# Design review: a nanobody against uroporphyrin-III C-methyltransferase

The nanobody covers a surface of uroporphyrin-III C-methyltransferase where helices meet loops and strands, with nonpolar side chains lying among charged ones. All structures and outcomes here come from computer prediction, and none has been measured.

Target sequence: MKQNFKMKRIYETPDSDDGFRVLIDRLWPRGIKKEVAKVDLWMKEIAPSPELRKWFCHDPELFPQFRKNYLKELKEDPLHKEQVDILKQKVMEEPVTLLYAAKDQLHNHAIVLYEFLLEKN

Starting nanobody: QVQLQESGGGLVQAGGSLRLSCAASGFTSGITAMGWYRQAPGKEREFVAAIFRDGLTLYADSVKGRFTISRDNAKNTVYLQMNSLKPEDTAVYYCAALVRVGDDDADYWGQGTQVTVSS

Here is the predicted structure of the unmutated complex.
């Protein structure tokens, strides 16, 4: 019953079907004010660690290693695990839309988190 | 190993339509998402659209409303229906697949198909 996670760039127009809107970037995205973003929760601590982000530096060739390391953070780091539990509980109540700024909508941390949240057990 | 083969590119006038296909072969059971990127001369490769195993679709802002991504699971083929084409859509279009094998992840890319939109 957790199949109602969605992904959307924060720059897209909010939709009533979005449900609970969670920003999963560590830094507030440039070019959009909080008043118009309609973010219900800015979950900074779910984002990749600052060290992992700095190492990745948006290099597409590093994405496979980035994904492996970010999955490790989601699975093993207590703070990330706590955030994952919050999202899994929330999606049982209403749809949850994961918001992100990245233009490459396939090679980013949002896709890694999305797939992780949809895994069983 | 996954192999991706694009087809359907060509020359079309502005306002026209094209349908791109990407056939996947090899270890297709590991594919979690497939999508399209494009690269115009002198520009960086940019995301166009993707479709996930669970049916989620994502589109770049510049193509939303004009392009539709779809999938035929029986053929392991992803399609990109491109309507209302503009000269700015001129690019080489690449198919990409995200593949998961156990704990390992890999990206696979096709060789590209040219789309040229004349004004």
């Amino acid at each position: 019953m957790k199949q109602n996670f969605k992904m959307k760039r924060i720059y897209e127009t909010p939709d009533s079907d979005d449900g609970f809107r969670v920003l999963i970037d560590r830094l507030w995205p440039r070019g959009i004010k909080k008043e118009v973003a309609k973010v219900d929760l800015w979950m900074k601590e779910i984002a990749p660690s600052p060290e992992l982000r700095k190492w990745f530096c948006h290099d597409p060739e590093l994405f496979p290693q980035f994904r492996k390391n970010y999955l490790k953070e989601l699975k093993e780091d207590p703070l990330h695990k706590e955030q994952v539990d919050i999202l899994k509980q929330k999606v049982m109540e209403e749809p949850v839309t994961l918001l992100y700024a990245a233009k490459d909508q396939l090679h980013n941390h949002a896709i890694v988190l999305y797939e992780f949240l949809l895994e069983k057990n | 190993q996954v192999q991706l083969q694009e087809s359907g590119g060509g020359l079309v006038q502005a306002g026209g339509s094209l349908r791109l296909s990407c056939a996947a072969s090899g270890f297709t059971s590991g594919i979690t998402a497939m999508g399209w990127y494009r690269q115009a001369p002198g520009k960086e490769r940019e995301f166009v659209a993707a479709i996930f195993r669970d049916g989620l679709t994502l589109y770049a802002d510049s193509v939303k409303g004009r392009f539709t991504i779809s999938r035929d699971n029986a053929k392991n083929t992803v399609y990109l229906q491109m309507n209302s084409l503009k000269p700015e859509d001129t690019a080489v279009y690449y198919c990409a697949a995200l593949v998961r094998v156990g704990d390992d992840d890999a990206d696979y890319w096709g060789q590209g198909t040219q789309v040229t939109v004349s004004s």

Residues are numbered sequentially along each chain, without an antibody numbering scheme. At the start, the binder's framework residues Tyr37 and Phe47 lie against the target loop from Asp104 to His107. CDR2 covers target Met7, Gln105, Leu106, Ile111 and Tyr114, while Thr32 in CDR1 hydrogen bonds to target Glu115. CDR3 sets Leu98 against target Phe63 and Leu106 and forms salt bridges with target Arg67, Lys68, Glu115 and Glu119.

Each mutant is made from and compared with the reference, the best design so far, which is initially the starting nanobody.

(1) The Ala33Leu + Leu58Trp mutant is predicted to bind far less tightly than the reference. Binder Ala33 in CDR1 only grazes target Leu106, and Leu58 in CDR2 rests against target Met7 and Gln105. The mutant cannot be placed reliably on the target, so its contacts are unknown. Both side chains grow, which suggests crowding, but either edit could be responsible.

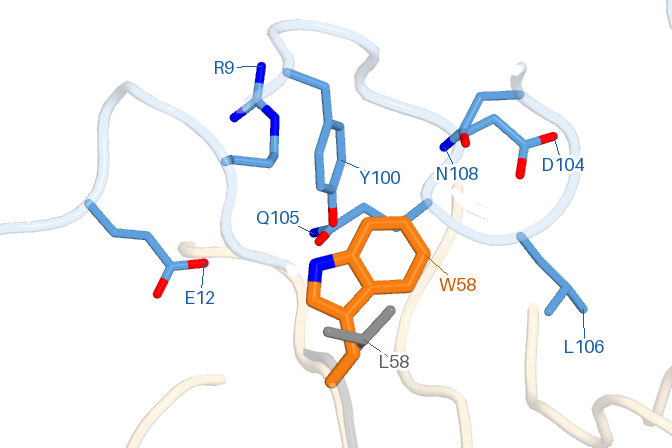
Leu58Trp is laid onto the earlier design's pose near target Arg9, Tyr100 and Gln105, with the old side chain gray, the new one orange and target residues blue. Only one of the repeated predictions is pictured each time, with dashes for its possible hydrogen bonds; a bond that most other predictions lack is treated as absent in the text.

(2) All told, Asp54Glu leaves modelled binding about the same, and the reference stands. In CDR2, Asp54 lies against target Tyr114 and hydrogen bonds to it. Glutamate carries the same charge on a longer chain and meets target Leu118 instead. Elsewhere, binder Ala50 gains contact with target Leu106 and binder Trp109 leaves target His107, so gains and losses may cancel.

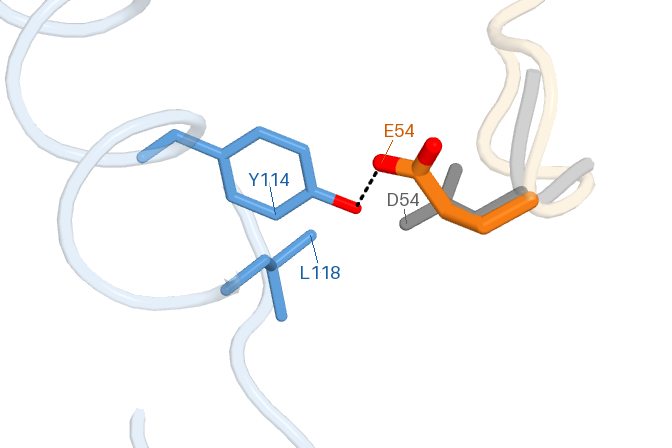
Asp54Glu is shown with target Tyr114 and Leu118.

(3) For Leu58Arg + Asp107Phe, the direction of predicted binding is steeply downward. The first edit puts a charge where binder Leu58 meets target Met7 and Gln105. The second replaces the CDR3 carboxylate that hydrogen bonds to target His107 with a nonpolar ring. No trustworthy complex emerges, and the two effects cannot be separated.

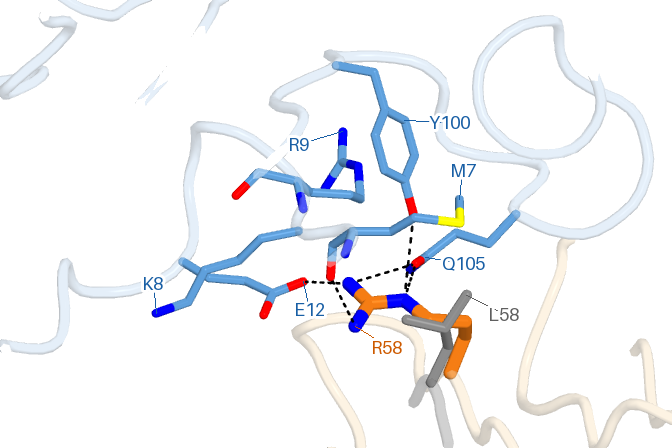
Leu58Arg is shown with target Met7, Arg9, Glu12 and Gln105.

(4) The Leu56Phe mutant is expected to bind much less tightly than the reference. Leu56 in CDR2 sits against target Met7 and Tyr114. Phenylalanine is also nonpolar, yet the binder's position becomes uncertain, perhaps because a broad, rigid ring does not fit where leucine does.

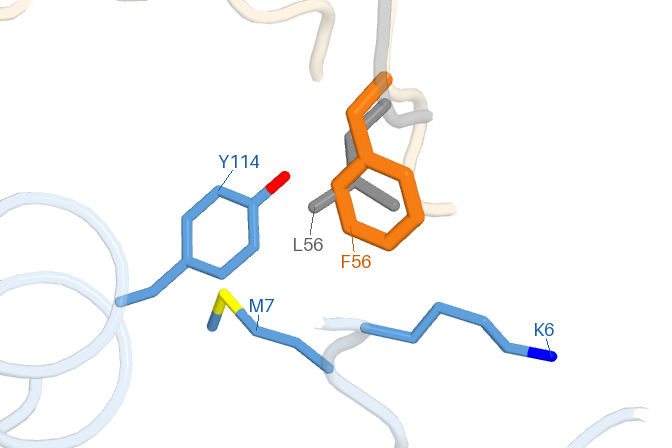
Leu56Phe appears beside target Lys6, Met7 and Tyr114.

(5) Overall, Asp105Ser is computed to bind more strongly, and it becomes the reference. Asp105 in CDR3 lies against target Arg67 and forms a salt bridge with it, whereas serine only brushes target Phe63, Pro64 and Arg67. Binder Arg100 now leans on that arginine, and binder Ala50 and Lys64 settle against target Leu106 and Glu12, respectively. A smaller, neutral residue may let CDR3 sit well enough to outweigh the lost charge pair.

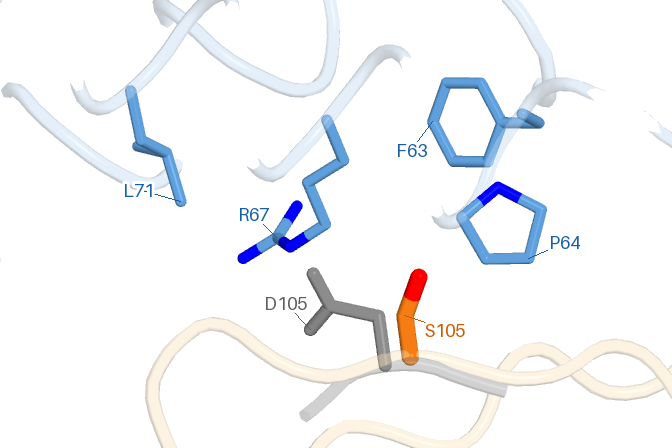
Asp105Ser is shown with target Phe63, Pro64, Arg67 and Leu71.

(6) Asp107Tyr sends predicted binding sharply downward. In the reference, binder Asp107 touches target His107 and hydrogen bonds to it. With tyrosine there is no dependable arrangement to inspect, though a plausible reading is that this part of CDR3 lacks room for a ring.

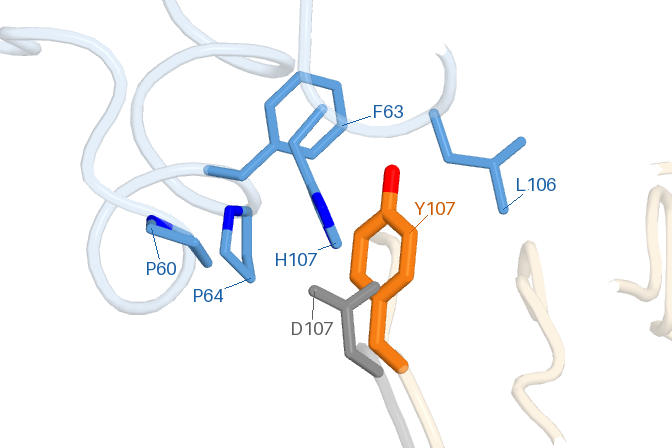
Asp107Tyr is drawn with target Pro60, Phe63, Pro64 and His107.

(7) The Gly102Thr mutant is predicted to bind less tightly than the reference. This CDR3 position makes only glancing contact with target Arg67 before and after, so the contacts do not explain the loss. The loop may need a backbone shape that is easier for glycine than for branched threonine.

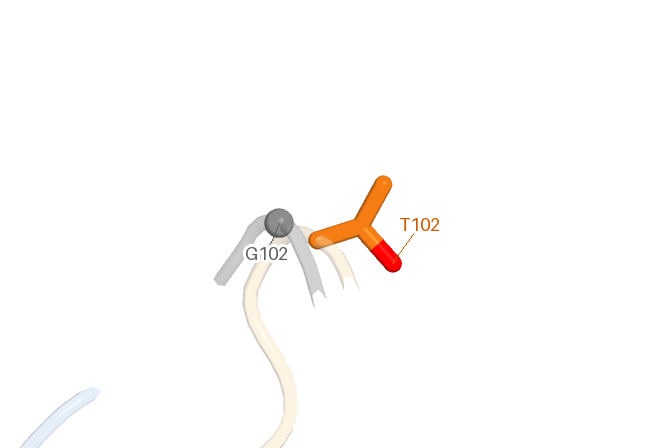
Gly102Thr is shown with no target residue near enough to draw.

(8) All told, Asp107Ala binds more strongly in the prediction and is carried forward. The binder gives up this position's hydrogen bond to target His107, and alanine merely skims target Pro60, Pro64 and His107. Framework Trp109 gains contact with target Pro60, while the packing that binder Ala50 and Lys64 acquired with Asp105Ser lapses. Beside these prolines, a methyl group is probably easier to accommodate than a carboxylate that must shed water.

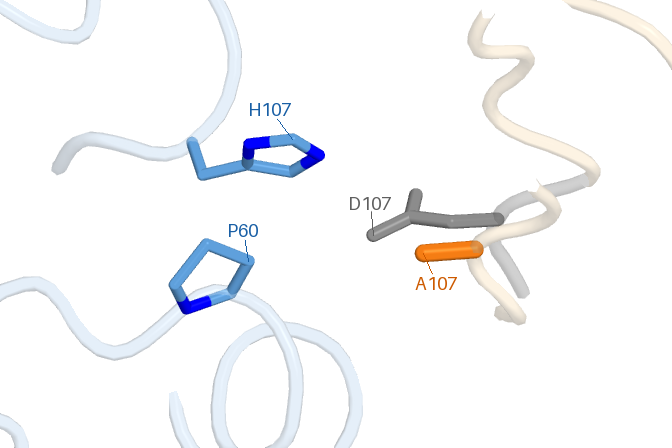
Asp107Ala appears with target Pro60 and His107.

(9) With Leu98Thr + Ser105Trp, computed binding falls a long way. Binder Leu98 lies against target Phe63 and Leu106, whereas the shorter, polar threonine hardly reaches target Arg67 and Leu106. The new tryptophan presses against target Arg67, and binder Arg100 loses both its contact there and its salt bridge to target Glu115. Lost nonpolar contact and a displaced arginine could each contribute.

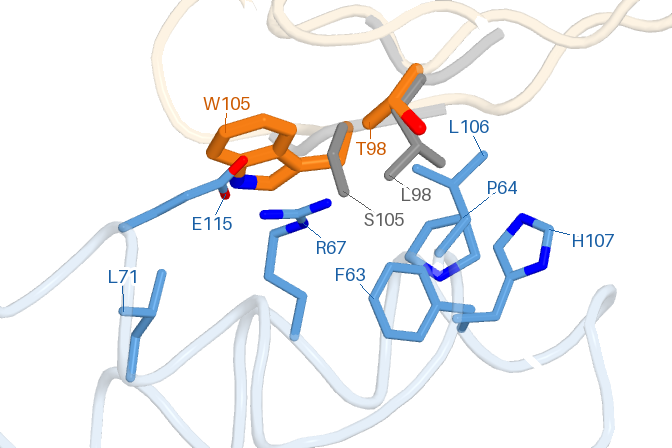
Leu98Thr + Ser105Trp is shown with target Phe63, Arg67, Leu106 and Glu115.

(10) The Asp54Trp + Asp104Trp mutant is modelled as binding far less tightly than the reference. Binder Asp54 hydrogen bonds to target Tyr114, and binder Asp104 in CDR3 pairs with target Lys68. Both acids give way to bulky neutral rings, and no credible binding geometry remains to show which matters more.

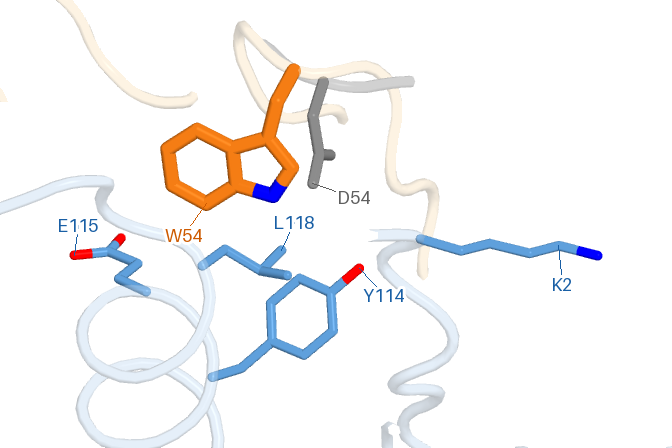
Asp54Trp is drawn with target Tyr114, Glu115 and Leu118.

(11) Taken together, Ala33Trp + Ser105Tyr is expected to bind much more weakly. Binder Ala33 lightly touches target Leu106, as binder Ser105 does target Pro64 and Arg67. With aromatic residues at both positions, the prediction settles on no reliable complex. Light contact need not mean there is space to fill, although neither edit is isolated here.

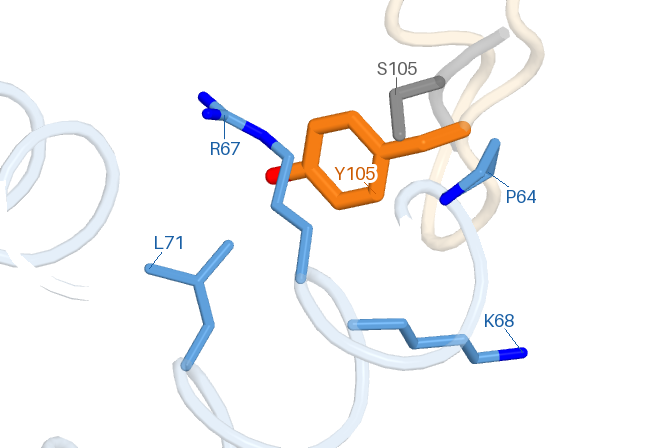
Ser105Tyr is shown with target Pro64, Arg67, Lys68 and Leu71.

(12) For Ser105Phe + Ala107Met, predicted binding moves far downward. Both small CDR3 residues sit just within reach of target Pro64. Larger nonpolar side chains might seem suited to a proline surface, but the mutant's placement is unresolved. Their bulk may hold the loop away from the helix.

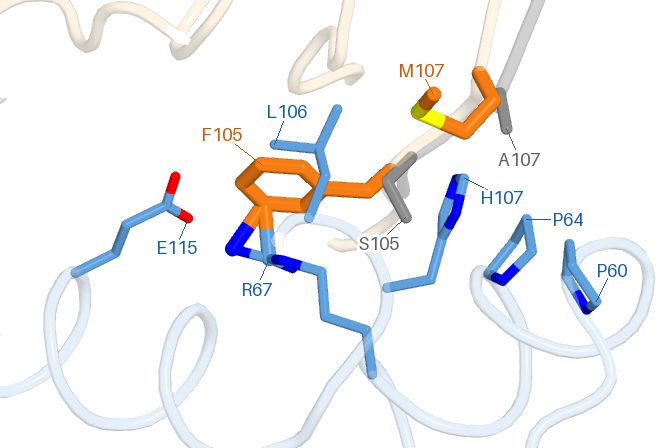
Ser105Phe + Ala107Met appears with target Pro60, Pro64, Arg67 and His107.

(13) The Asp54Ser mutant is computed to bind far less tightly than the reference. Serine loses the hydrogen bond to target Tyr114 and scarcely reaches that residue. Binder Arg100 also parts from target Glu115 and binder Trp109 from target Pro60, although binder Ser105 gains contact with target Arg67. Since glutamate is tolerated without that hydrogen bond, the likelier requirement at binder position 54 is negative charge or enough reach to meet the helix.

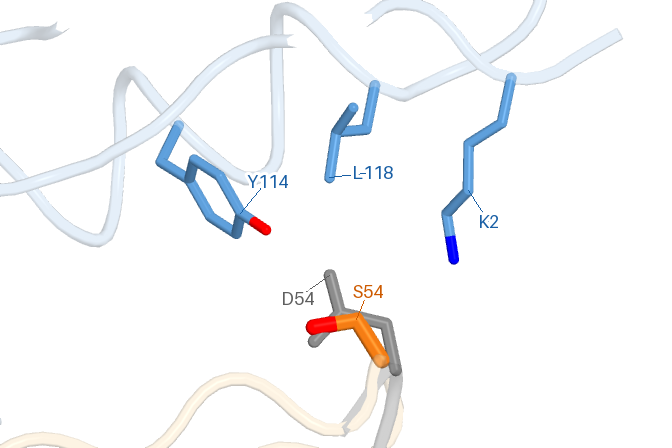
Asp54Ser is shown with target Lys2, Tyr114 and Leu118.

(14) On balance, Ser105Gly is predicted to bind more strongly, and it becomes the reference. Glycine, like serine, has only faint contact with target Pro64 and Arg67, so the changes lie elsewhere. The backbone of binder Asp104 hydrogen bonds to target Arg67, binder Thr32 regains its bond to target Glu115, and binder Asp54 again rests against target Tyr114. Binder Trp109 leaves target Pro60. Glycine's flexibility may help CDR3 turn its backbone toward the arginine.

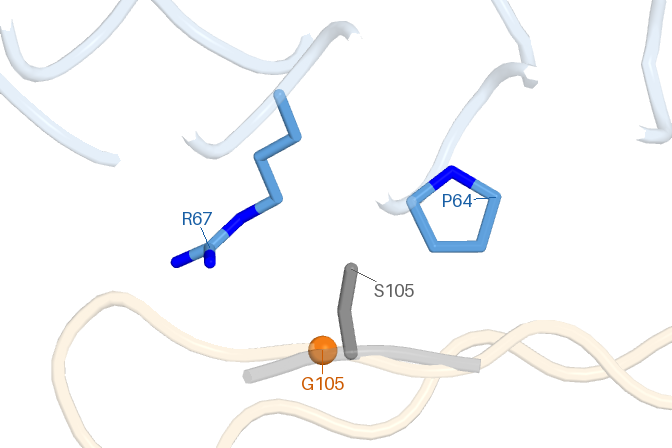
Ser105Gly is drawn with target Pro64 and Arg67.

(15) Ala107Tyr takes modelled binding steeply downward. Binder Ala107 just grazes target Pro64 and His107, and tyrosine again leaves the binder without a well-defined position. The same result from two different references supports the inference that space here is limited.

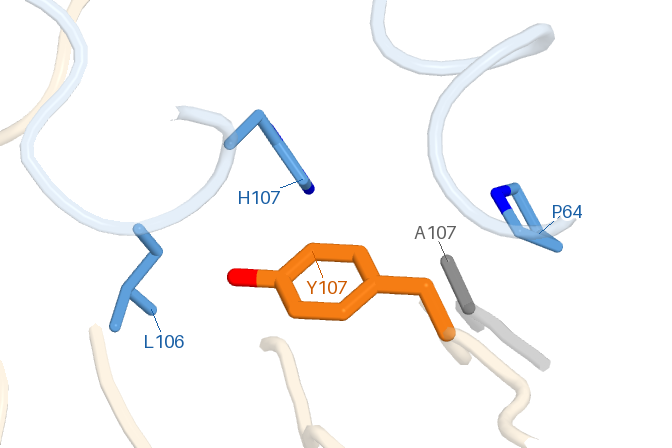
Ala107Tyr appears with target Pro64, Leu106 and His107.

(16) The Leu56Val mutant is expected to bind about as tightly as the reference and is not kept. The shorter valine largely withdraws from target Met7 and Tyr114, and binder Asp54 also loosens against that tyrosine. Binder Phe52 picks up target Met7, possibly compensating. Set beside Leu56Phe, this suggests that the position tolerates shrinking better than growing.

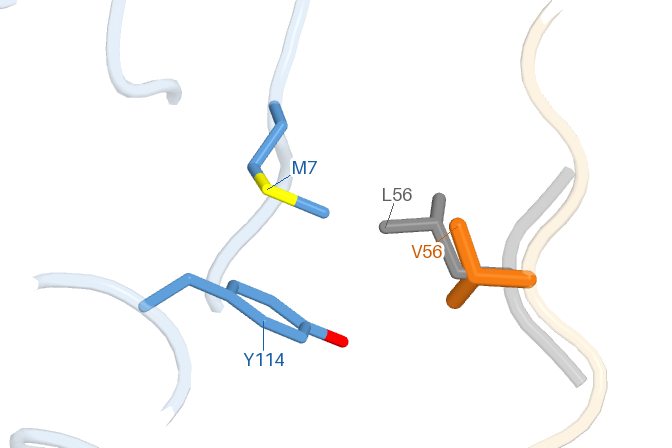
Leu56Val is shown with target Met7 and Tyr114.

(17) All told, Thr32Tyr + Phe52Leu is computed to bind more strongly, and both edits enter the reference. In CDR1, tyrosine exchanges threonine's hydrogen bond to target Glu115 for packing against target Ile111 and Glu115. In CDR2, leucine keeps phenylalanine's contact with target Ile111 but trades target Leu106 for Tyr114. One side chain grows as the other shrinks, which may give a better joint fit on the helix, but neither edit can be credited alone.

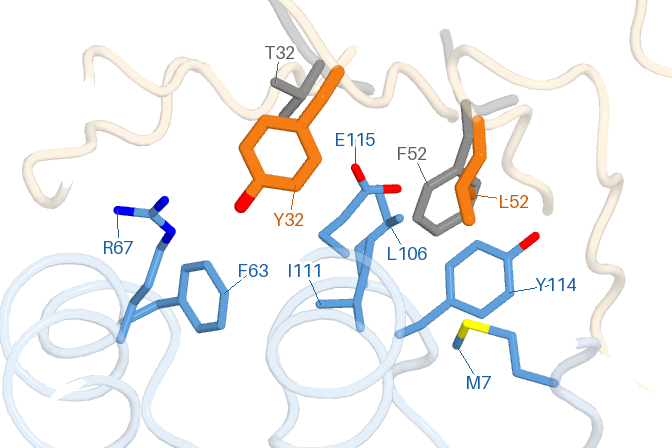
Thr32Tyr + Phe52Leu is drawn with target Leu106, Ile111, Tyr114 and Glu115.

(18) For Leu58Tyr, the direction of predicted binding is downward. Tyrosine stays against target Met7 and adds a hydrogen bond to its backbone, but loses leucine's contact with target Gln105. Binder Leu56 shifts from target Met7 to Lys6, and binder Leu52 leaves target Ile111. The disturbed CDR2 packing seems to cost more than the new bond and added CDR3 contacts return.

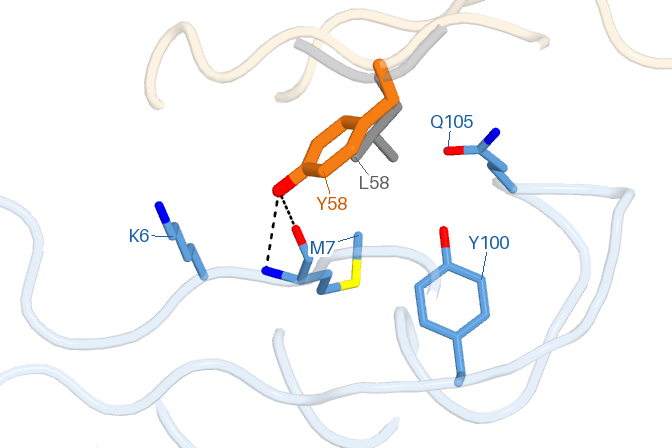
Leu58Tyr appears with target Lys6, Met7, Tyr100 and Gln105.

(19) The Arg100His + Asp103Phe mutant is predicted to bind less tightly than the reference. Binder Arg100 lies against the like-charged target Arg67 and pairs with target Glu115. Histidine hydrogen bonds to that arginine instead, leaving the glutamate to binder Arg53. Phenylalanine loses binder Asp103's salt bridge to target Lys75, and the backbone bonds from binder positions 102 and 103 to target Arg67 disappear. This polar network probably outweighs any relief from repulsion, though each edit's share is unknown.

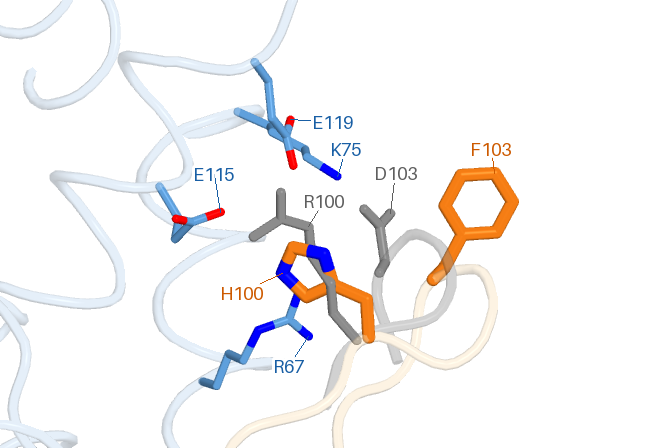
Arg100His + Asp103Phe is shown with target Arg67, Lys75, Glu115 and Glu119.

The best design overall is mutant 17, which differs from the start by Thr32Tyr + Phe52Leu + Asp105Gly + Asp107Ala. It is predicted to bind far more strongly than the starting nanobody, and its interface is modelled with confidence.

Final nanobody: QVQLQESGGGLVQAGGSLRLSCAASGFTSGIYAMGWYRQAPGKEREFVAAILRDGLTLYADSVKGRFTISRDNAKNTVYLQMNSLKPEDTAVYYCAALVRVGDDGAAYWGQGTQVTVSS

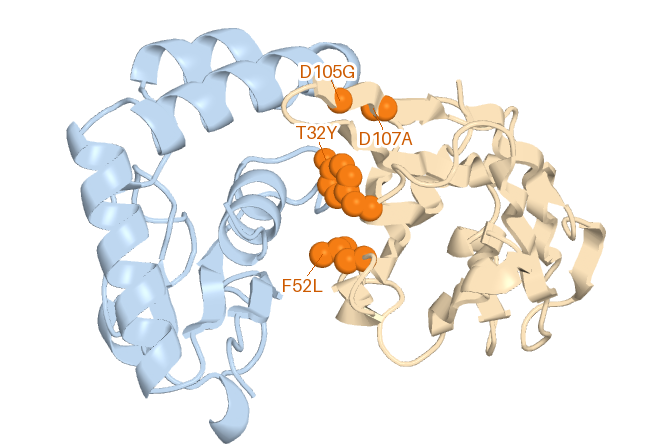
The whole final complex is shown with the target pale blue, the binder pale orange and the side chains that differ from the start as orange spheres.

The predictions favor moderately sized nonpolar side chains over target Met7, Phe63, Leu106, Ile111 and Tyr114. Leucines at binder positions 52, 56, 58 and 98 provide these, with Leu52 supported only in combination with Tyr32. Binder position 54 does best with an acid, either aspartate or glutamate. Binder Tyr37, Phe47, Tyr59 and Trp109 hold the target loop around Gln105 and His107, and binder Lys64 pairs with target Glu12, though none of these is tested by an edit.

In CDR3, the predictions favor glycine at 102 and 105 and alanine at 107. Such small residues appear to let the binder's backbone hydrogen bond to target Arg67, while binder Arg100, Asp103 and Asp104 pair with target Glu115, Lys75 and Lys68, respectively.

The main thing to avoid is added bulk in CDR2 and CDR3. Phenylalanine at binder position 56 and tyrosine at 58 or 107 each lower predicted binding alone, and large residues at 33 and 105 fare badly in every pairing tried. On this surface, the predictions seem to reward the fit of a whole loop above any one extra hydrogen bond or salt bridge.